Client: The target is indole-3-glycerol-phosphate synthase from Pentapetalae: MDVKDAGGEGLCLSGAQKLEVPVQWYAVVIVEIAKAYEKGGAACLSVLTDQKYFQGGFENLEKIRNSGVKCPLLCKEFVIDAWQIYYARTKGADAILLIAAVLPDLDIKYMTKICKLLGLTPLVEVHDEREMDRVLGIDGIELIGINNRNLETFKVDISNTKNLLQGERGRIIRERGIIVVGESGLFTPADIAYVQETGVKAINAIHTSFWKISMVMVEEC

The starting minibinder is: SEEVIRRILEVETKEELARLLQEGFNAPDMGGEEFIHSLFARIRELPPERQFQLLEMIIDVFAASL

Modelled complex:
Amino acid sequence: MDVKDAGGEGLCLSGAQKLEVPVQWYAVVIVEIAKAYEKGGAACLSVLTDQKYFQGGFENLEKIRNSGVKCPLLCKEFVIDAWQIYYARTKGADAILLIAAVLPDLDIKYMTKICKLLGLTPLVEVHDEREMDRVLGIDGIELIGINNRNLETFKVDISNTKNLLQGERGRIIRERGIIVVGESGLFTPADIAYVQETGVKAINAIHTSFWKISMVMVEEC
Amino acid sequence: SEEVIRRILEVETKEELARLLQEGFNAPDMGGEEFIHSLFARIRELPPERQFQLLEMIIDVFAASL
């Protein structure tokens, strides 16, 4: 996933001056943002670790953890190999992103076992009915993210959350105690209310940008 | 650079925010780290909706500078 496209922001400062600051100030800003989200009630902070688009990558995760931020940290990484999971844990992650669109069922199952041994919770991201059905067929899944952005068109449709959670799927999810996170396309209180009515227990970030710490809100039941 | 911080708290565009941030970083009366901490201390006093609006703009400005 291209970070620029994934962030929903193209070149938001086209025609404007870029900041000229030493790289060490970026880490200070990231830590301050993380603290502000925690104070604002975030249940978990989603930290993008892709080195390609941010200086620091996994260093940002470590710096946030070491700064005194106590809320859980999700490592938002393009995971394809188990070593990434081990590394994220050493850097302070409490959760890690697994993307059903790029991982076979056996890899998701295997990586979920590794997460459990390391004290991590995998967030398994799905985009459509096929991916959801695949993931629900895997034992031990506790946390599913529904991404409302189409990977081919990049269009966002929050009705996708409702579509994936209705009927038998919703019943299974509730019976197993699976927590569902709504992702992308949640820009307004109305968007958030819409998603909460579907049974979603947590909301990941209203806006996505490629250098971001996301706020995950858990509905207090 | 207290004046720069006050202007940042009221900023409406990412373009003006970028200029003000650069001005604050360049100010001789305050180190960059002190500027950042002072700015965020003032942001924390704002209404929650405004806080998140500013945080998102700050994120976008820093991301675009990479």
């Amino acid at each position: 996933m291209d970070v620029k496209d994934a962030g929903g922001e193209g070149l938001c400062l086209s025609g404007a001056q870029k900041l000229e600051v030493p790289v060490q100030w970026y880490a200070v800003v990231i830590v301050e943002i993380a603290k502000a989200y925690e104070k604002g009630g975030a249940a978990c902070l989603s930290v993008l670790t892709d080195q390609k688009y941010f200086q620091g990558g996994f260093e940002n995760l470590e710096k946030i953890r070491n700064s005194g931020v106590k809320c859980p940290l999700l490592c938002k990484e393009f995971v394809i190999d188990a070593w990434q999971i081990y590394y994220a844990r050493t850097k302070g992650a409490d959760a890690i992103l697994l993307i059903a669109a790029v991982l076979p069922d056996l890899d998701i199952k295997y990586m979920t076992k590794i997460c459990k041994l390391l004290g991590l919770t995998p967030l398994v991201e799905v985009h459509d009915e096929r991916e959801m059905d695949r993931v629900l067929g895997i034992d031990g899944i506790e946390l599913i993210g529904i991404n409302n952005r189409n990977l081919e068109t990049f269009k966002v449709d929050i009705s996708n959350t409702k579509n994936l959670l209705q009927g038998e799927r919703g019943r299974i999810i509730r019976e197993r105690g699976i927590i569902v996170v709504g992702e992308s396309g949640l820009f307004t209180p109305a968007d958030i209310a819409y998603v909460q009515e579907t049974g979603v227990k947590a909301i990941n970030a209203i806006h996505t940008s490629f250098w971001k710490i996301s706020m995950v809100m858990v509905e207090e039941c | 650079s207290e004046e720069v911080i006050r202007r940042i708290l009221e900023v409406e565009t990412k373009e003006e925010l970028a200029r003000l941030l650069q001005e604050g970083f360049n100010a001789p009366d305050m180190g960059g780290e002190e500027f950042i901490h002072s700015l965020f201390a003032r942001i924390r006093e704002l209404p929650p909706e405004r806080q998140f609006q500013l945080l998102e703009m700050i994120i976008d400005v820093f991301a675009a500078s990479l």

Consultant: All the structures and binding outcomes here are model predictions, not measurements.

Client: In the first round, is F40N in the binder a gain-of-affinity substitution?

Consultant: No, predicted affinity falls sharply. F40, in the binder's third helix, lies against the target's E32 and I33, and with asparagine there the binder has no reliable placement. The likely reason is that a small polar amide cannot cover the surface that a large nonpolar ring does. The starting design remains the template, meaning the best design so far.

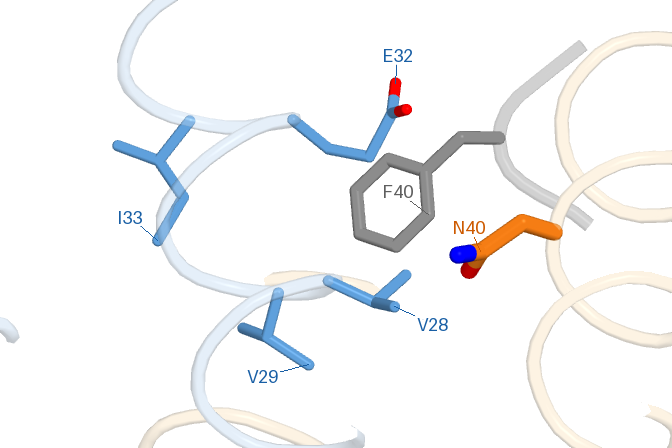
Binder substitution F40N, with the old side chain in gray, the new one in orange and target residues V28, V29, E32 and I33 in blue. Here and below, any dashes link polar atoms that lie close in one sampled model; some don't hold up in repeat predictions, and the text doesn't count them.

Client: Quick sanity check on I58F: gain, loss, or wash?

Consultant: A predicted loss. I58, in the binder's fourth helix, makes no consistent contact with the target, and the variant's placement is uncertain, so contacts do not explain the result. The bulkier ring may disturb the binder's own packing. I58 stays.

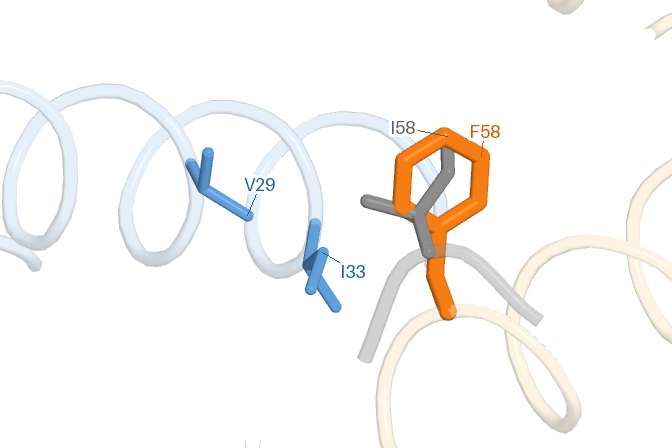
Binder substitution I58F, with target residues V29 and I33.

Client: Does the F62W variant outperform the template at binding?

Consultant: No, it is predicted to underperform. F62, in the binder's fourth helix, nestles among the target's L19, Y26, V29 and W211. Tryptophan keeps those neighbors and adds the target's V21, while the binder's R44 is no longer near the like charge of the target's K39. Both changes look favorable, so the contacts leave the loss unexplained. Perhaps this hydrophobic pocket fits the smaller ring better. F62 stays.

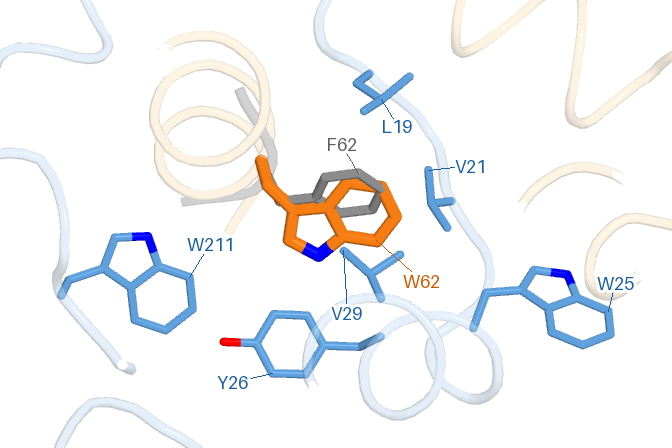
Binder substitution F62W, with target residues L19, V21, W25, Y26, V29 and W211.

Client: Is binding to the target diminished in the P48N variant?

Consultant: No; predicted binding is enhanced. Neither residue makes a lasting target contact from this spot in the binder's fourth helix. Elsewhere, the binder's E33 loses the target's V28, and its R44 is no longer close to the target's K39. Less repulsion could help, as could freeing the backbone from proline's constraints, but the cause is unclear. P48N enters the template.

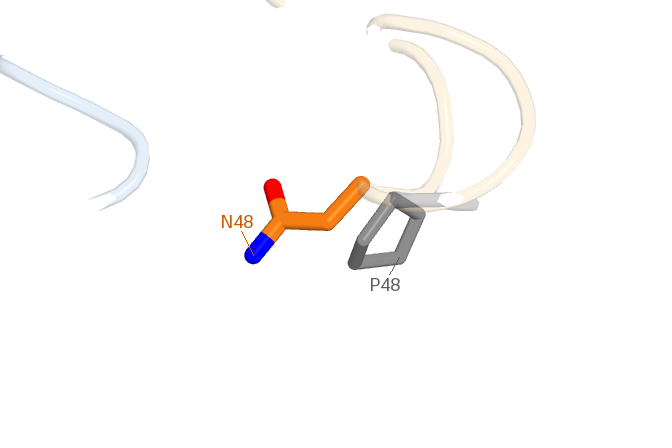
Binder substitution P48N, with no target residue near enough to be drawn.

Client: Were the binder to carry Q22Y, how would it fare relative to the template?

Consultant: Likely far worse. Q22, in the binder's second helix, rests against the target's L19 and E20 and hydrogen-bonds to the backbone of E20. The tyrosine variant cannot be placed with confidence. A slender, flexible amide probably suits this target loop in a way a bulky ring cannot. Q22 stays.

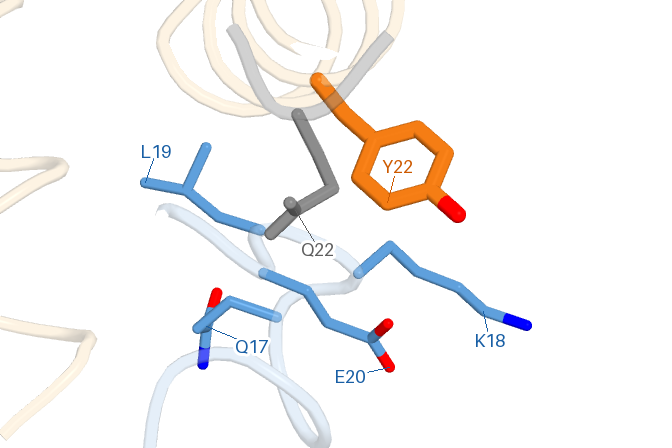
Binder substitution Q22Y, with target residues Q17, K18, L19 and E20.

Client: Is R19Q harmful or helpful?

Consultant: Neither, going by the prediction. At this position in the binder's second helix, neither arginine nor glutamine consistently engages the target, which suggests the charge is dispensable. A contact appears between the binder's A64 and the target's L13, without evident benefit. The template is unchanged.

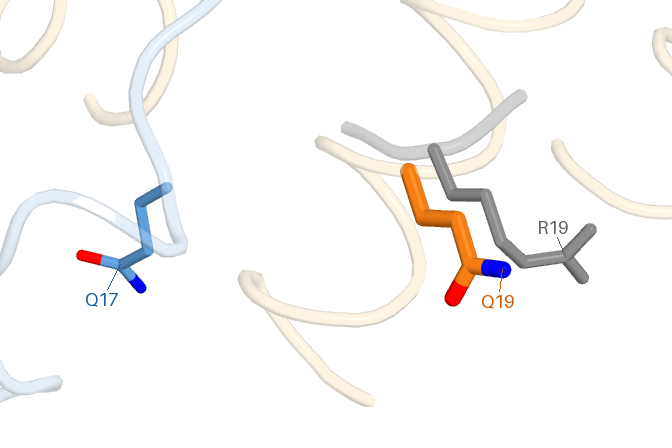
Binder substitution R19Q, with target residue Q17.

Client: Is G32N a gain-of-affinity substitution?

Consultant: No, predicted affinity is about the same. G32, in the binder's third helix, only grazes the target's W25, whereas asparagine lies against it. A small polar side chain may gain too little from that aromatic surface to matter. The template keeps glycine.

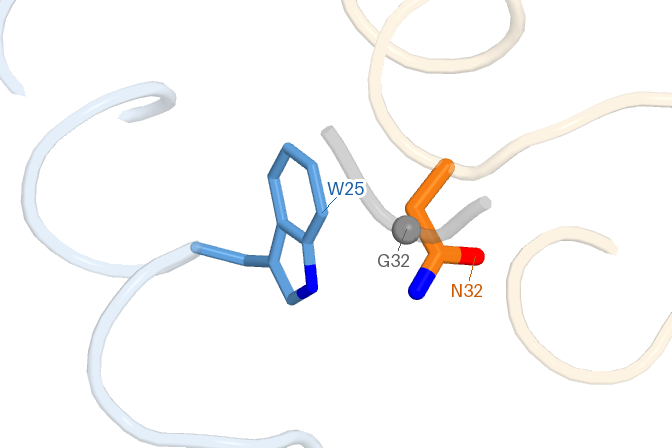
Binder substitution G32N, with target residue W25.

Client: Quick check on L66I: gain, loss, or wash?

Consultant: A predicted wash. L66, in the loop that ends the binder, touches the target's Y26. Isoleucine keeps that contact and also reaches the target's W211. The two are equally sized and nonpolar, and seem to serve this aromatic patch equally well. L66 stays.

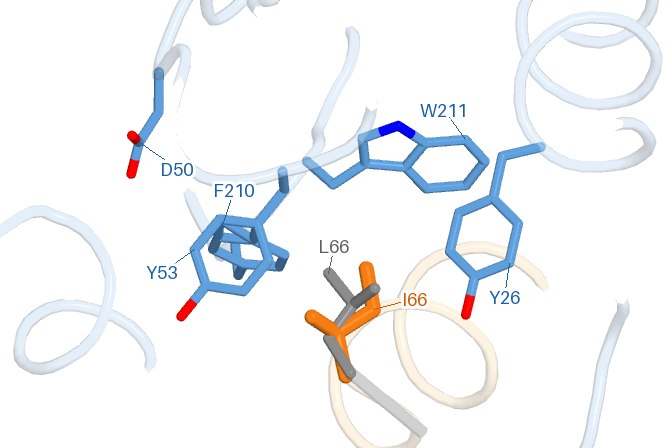
Binder substitution L66I, with target residues Y26, D50, Y53, F210 and W211.

Client: Does the F40K variant outperform the template in this round?

Consultant: No, it is predicted to underperform by a wide margin. In the current template, the binder's F40 covers the target's V29, E32 and I33; with lysine, no dependable arrangement emerges. Although lysine could in principle pair with that glutamate, both it and asparagine fare badly, suggesting that the site needs nonpolar bulk. F40 stays.

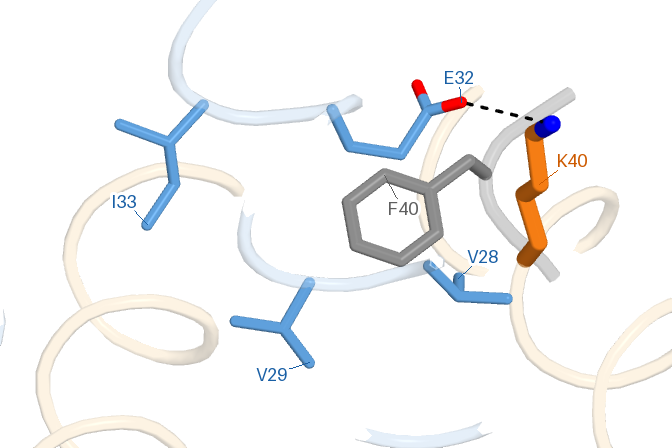
Binder substitution F40K, with target residues V28, V29, E32 and I33.

Client: Is binding diminished in the Q22N variant?

Consultant: Yes, computed binding is diminished. Asparagine still touches the target's L19 and hydrogen-bonds to its E20 backbone, and even adds a bond to its K18 backbone, but glutamine's packing against E20 is gone. The binder's A64 also meets the target's L13. Taken with tyrosine, this suggests that glutamine's length and shape matter more than an extra hydrogen bond. Q22 stays.

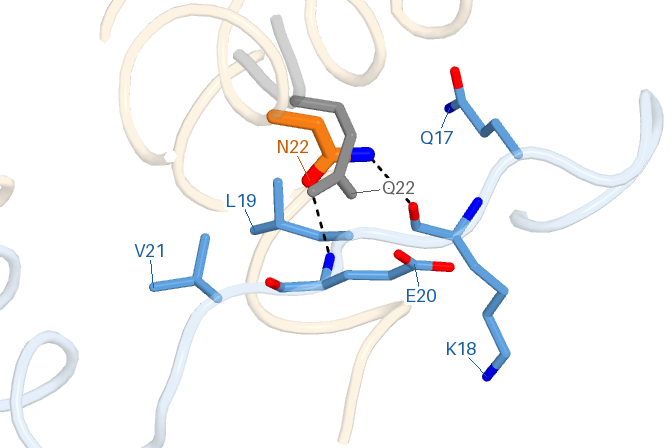
Binder substitution Q22N, with target residues Q17, K18, L19, E20 and V21.

Client: Were the binder to carry I59Q, how would it fare?

Consultant: Likely better than the template. I59, in the binder's fourth helix, sits against the target's I33 and Y37. Glutamine keeps the I33 contact, reaches the target's K212 and I213, and hydrogen-bonds to Y37 and the backbone of I213. The binder's E56 and D60 also gain salt bridges to that K212. The amide seems to satisfy polar groups beside the hydrophobic patch, which isoleucine cannot do. I59Q joins the template.

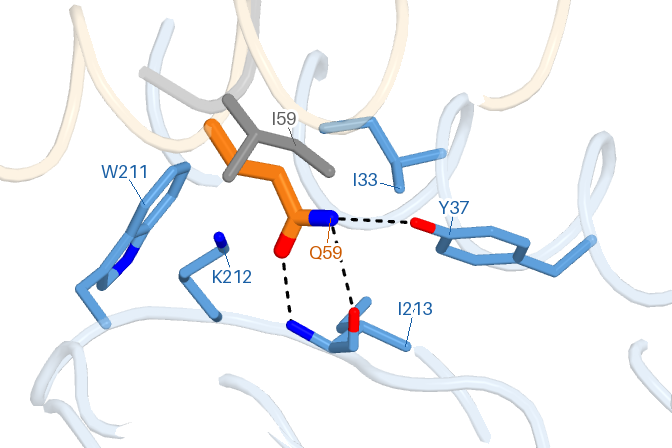
Binder substitution I59Q, with target residues I33, Y37, W211, K212 and I213.

Client: Is S65F harmful or helpful?

Consultant: Harmful, according to the prediction. S65, in the binder's fourth helix, touches the target's K18 and L19 and hydrogen-bonds to the L19 backbone. Phenylalanine extends the contact to the target's Q17, but its ring cannot make that bond. The binder's F62 also loses the target's W211, while its E56 gains a hydrogen bond to the target's T208. The losses presumably outweigh the gains. S65 stays.

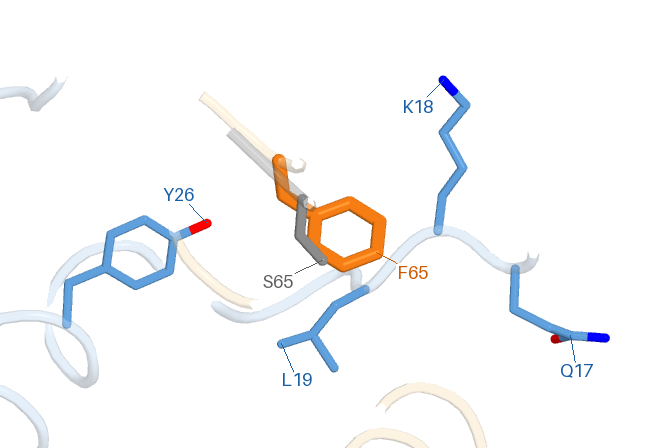
Binder substitution S65F, with target residues Q17, K18, L19 and Y26.

Client: Is F25H a gain-of-affinity substitution?

Consultant: No, modelled affinity is essentially unchanged. F25, in the binder's second helix, leans on the target's V21 and W25; histidine keeps both and adds the target's P22. The binder's G32 backbone and F35 pick up the target's W25, and its E33 picks up the target's Q24. Meanwhile, the binder's H37, F52 and L55 lose interactions with the target's E32, M215 and A36, respectively. These shifts may cancel out. F25 stays.

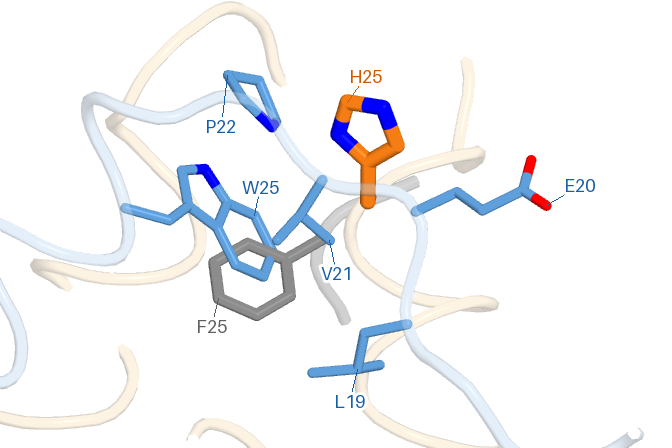
Binder substitution F25H, with target residues L19, E20, V21, P22 and W25.

Client: And Q51M: gain, loss, or wash?

Consultant: A predicted gain. Q51, in the binder's fourth helix, just brushes the target's A36, whereas methionine settles against it. A flexible nonpolar chain plausibly suits alanine's methyl group better than an amide does. The binder's N48 also gains a hydrogen bond to the backbone of the target's G40. Q51M is carried into the template.

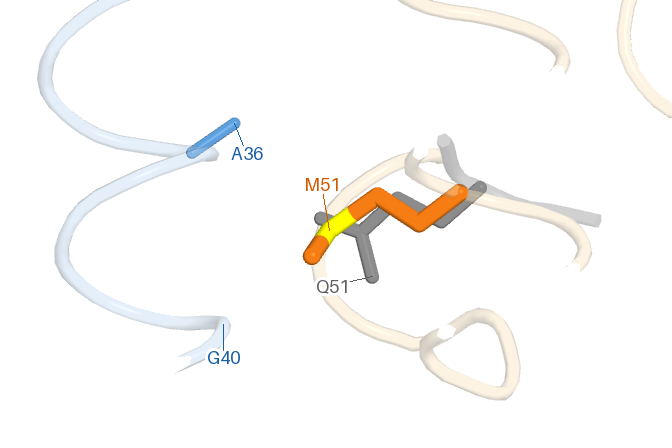
Binder substitution Q51M, with target residues A36 and G40.

Client: Does the F25V variant outperform the template at binding?

Consultant: No, they are predicted to perform alike. Valine keeps the target's V21 but no longer reaches its W25. Elsewhere, the binder's E56 hydrogen-bonds to the target's H207, and its A63 meets the target's W211. With histidine and valine both tolerated, this position does not appear to depend on phenylalanine. The template is unchanged.

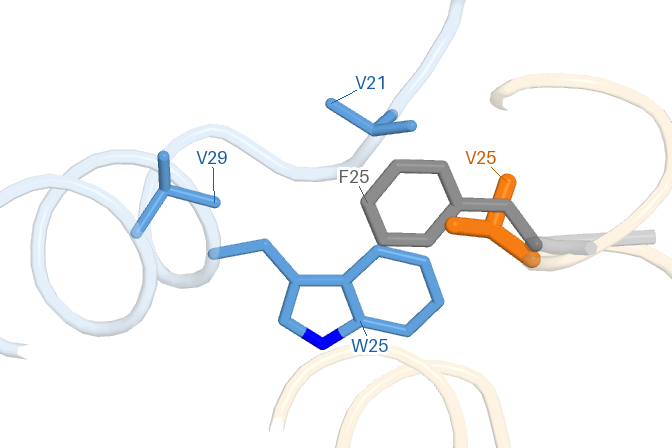
Binder substitution F25V, with target residues V21, W25 and V29.

Client: Which design ranks best overall?

Consultant: The one carrying P48N, Q51M and I59Q. It is predicted to bind far better than the start, and its interface is modelled with confidence. Its sequence is: SEEVIRRILEVETKEELARLLQEGFNAPDMGGEEFIHSLFARIRELPNERMFQLLEMIQDVFAASL

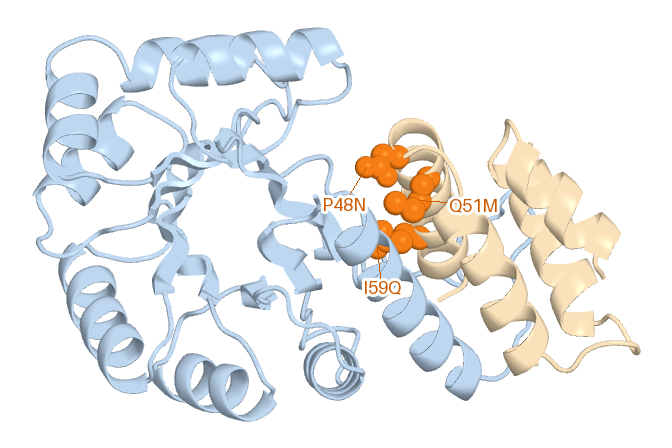
The whole final complex, with the target in pale blue, the binder in pale orange and the side chains that differ from the start as orange spheres.

Client: What does this target want from a binder?

Consultant: The predictions favor nonpolar side chains along the target's helical surface. The binder's I36, F40, M51, F52 and L55 cover the stretch from the target's W25 to G40, while the binder's F62 sits among the target's L19, Y26, V29 and W211.

Around that core, they favor polar groups with the reach to meet the target's backbone: glutamine at binder position 22 for E20, serine at 65 for L19, and glutamine at 59 for I213, with a further bond to the target's Y37. Charges are matched too, the binder's R44 with the target's E32, and the binder's E56 and D60 with the target's K212. Asparagine is preferred to proline at binder position 48.

They disfavor polar or charged replacements at binder position 40, a shorter amide or an aromatic ring at 22, and added aromatic bulk at 58, 62 or 65. Binder positions 19, 25, 32 and 66 tolerate the substitutions tried, and extra contacts alone do not ensure better predicted binding.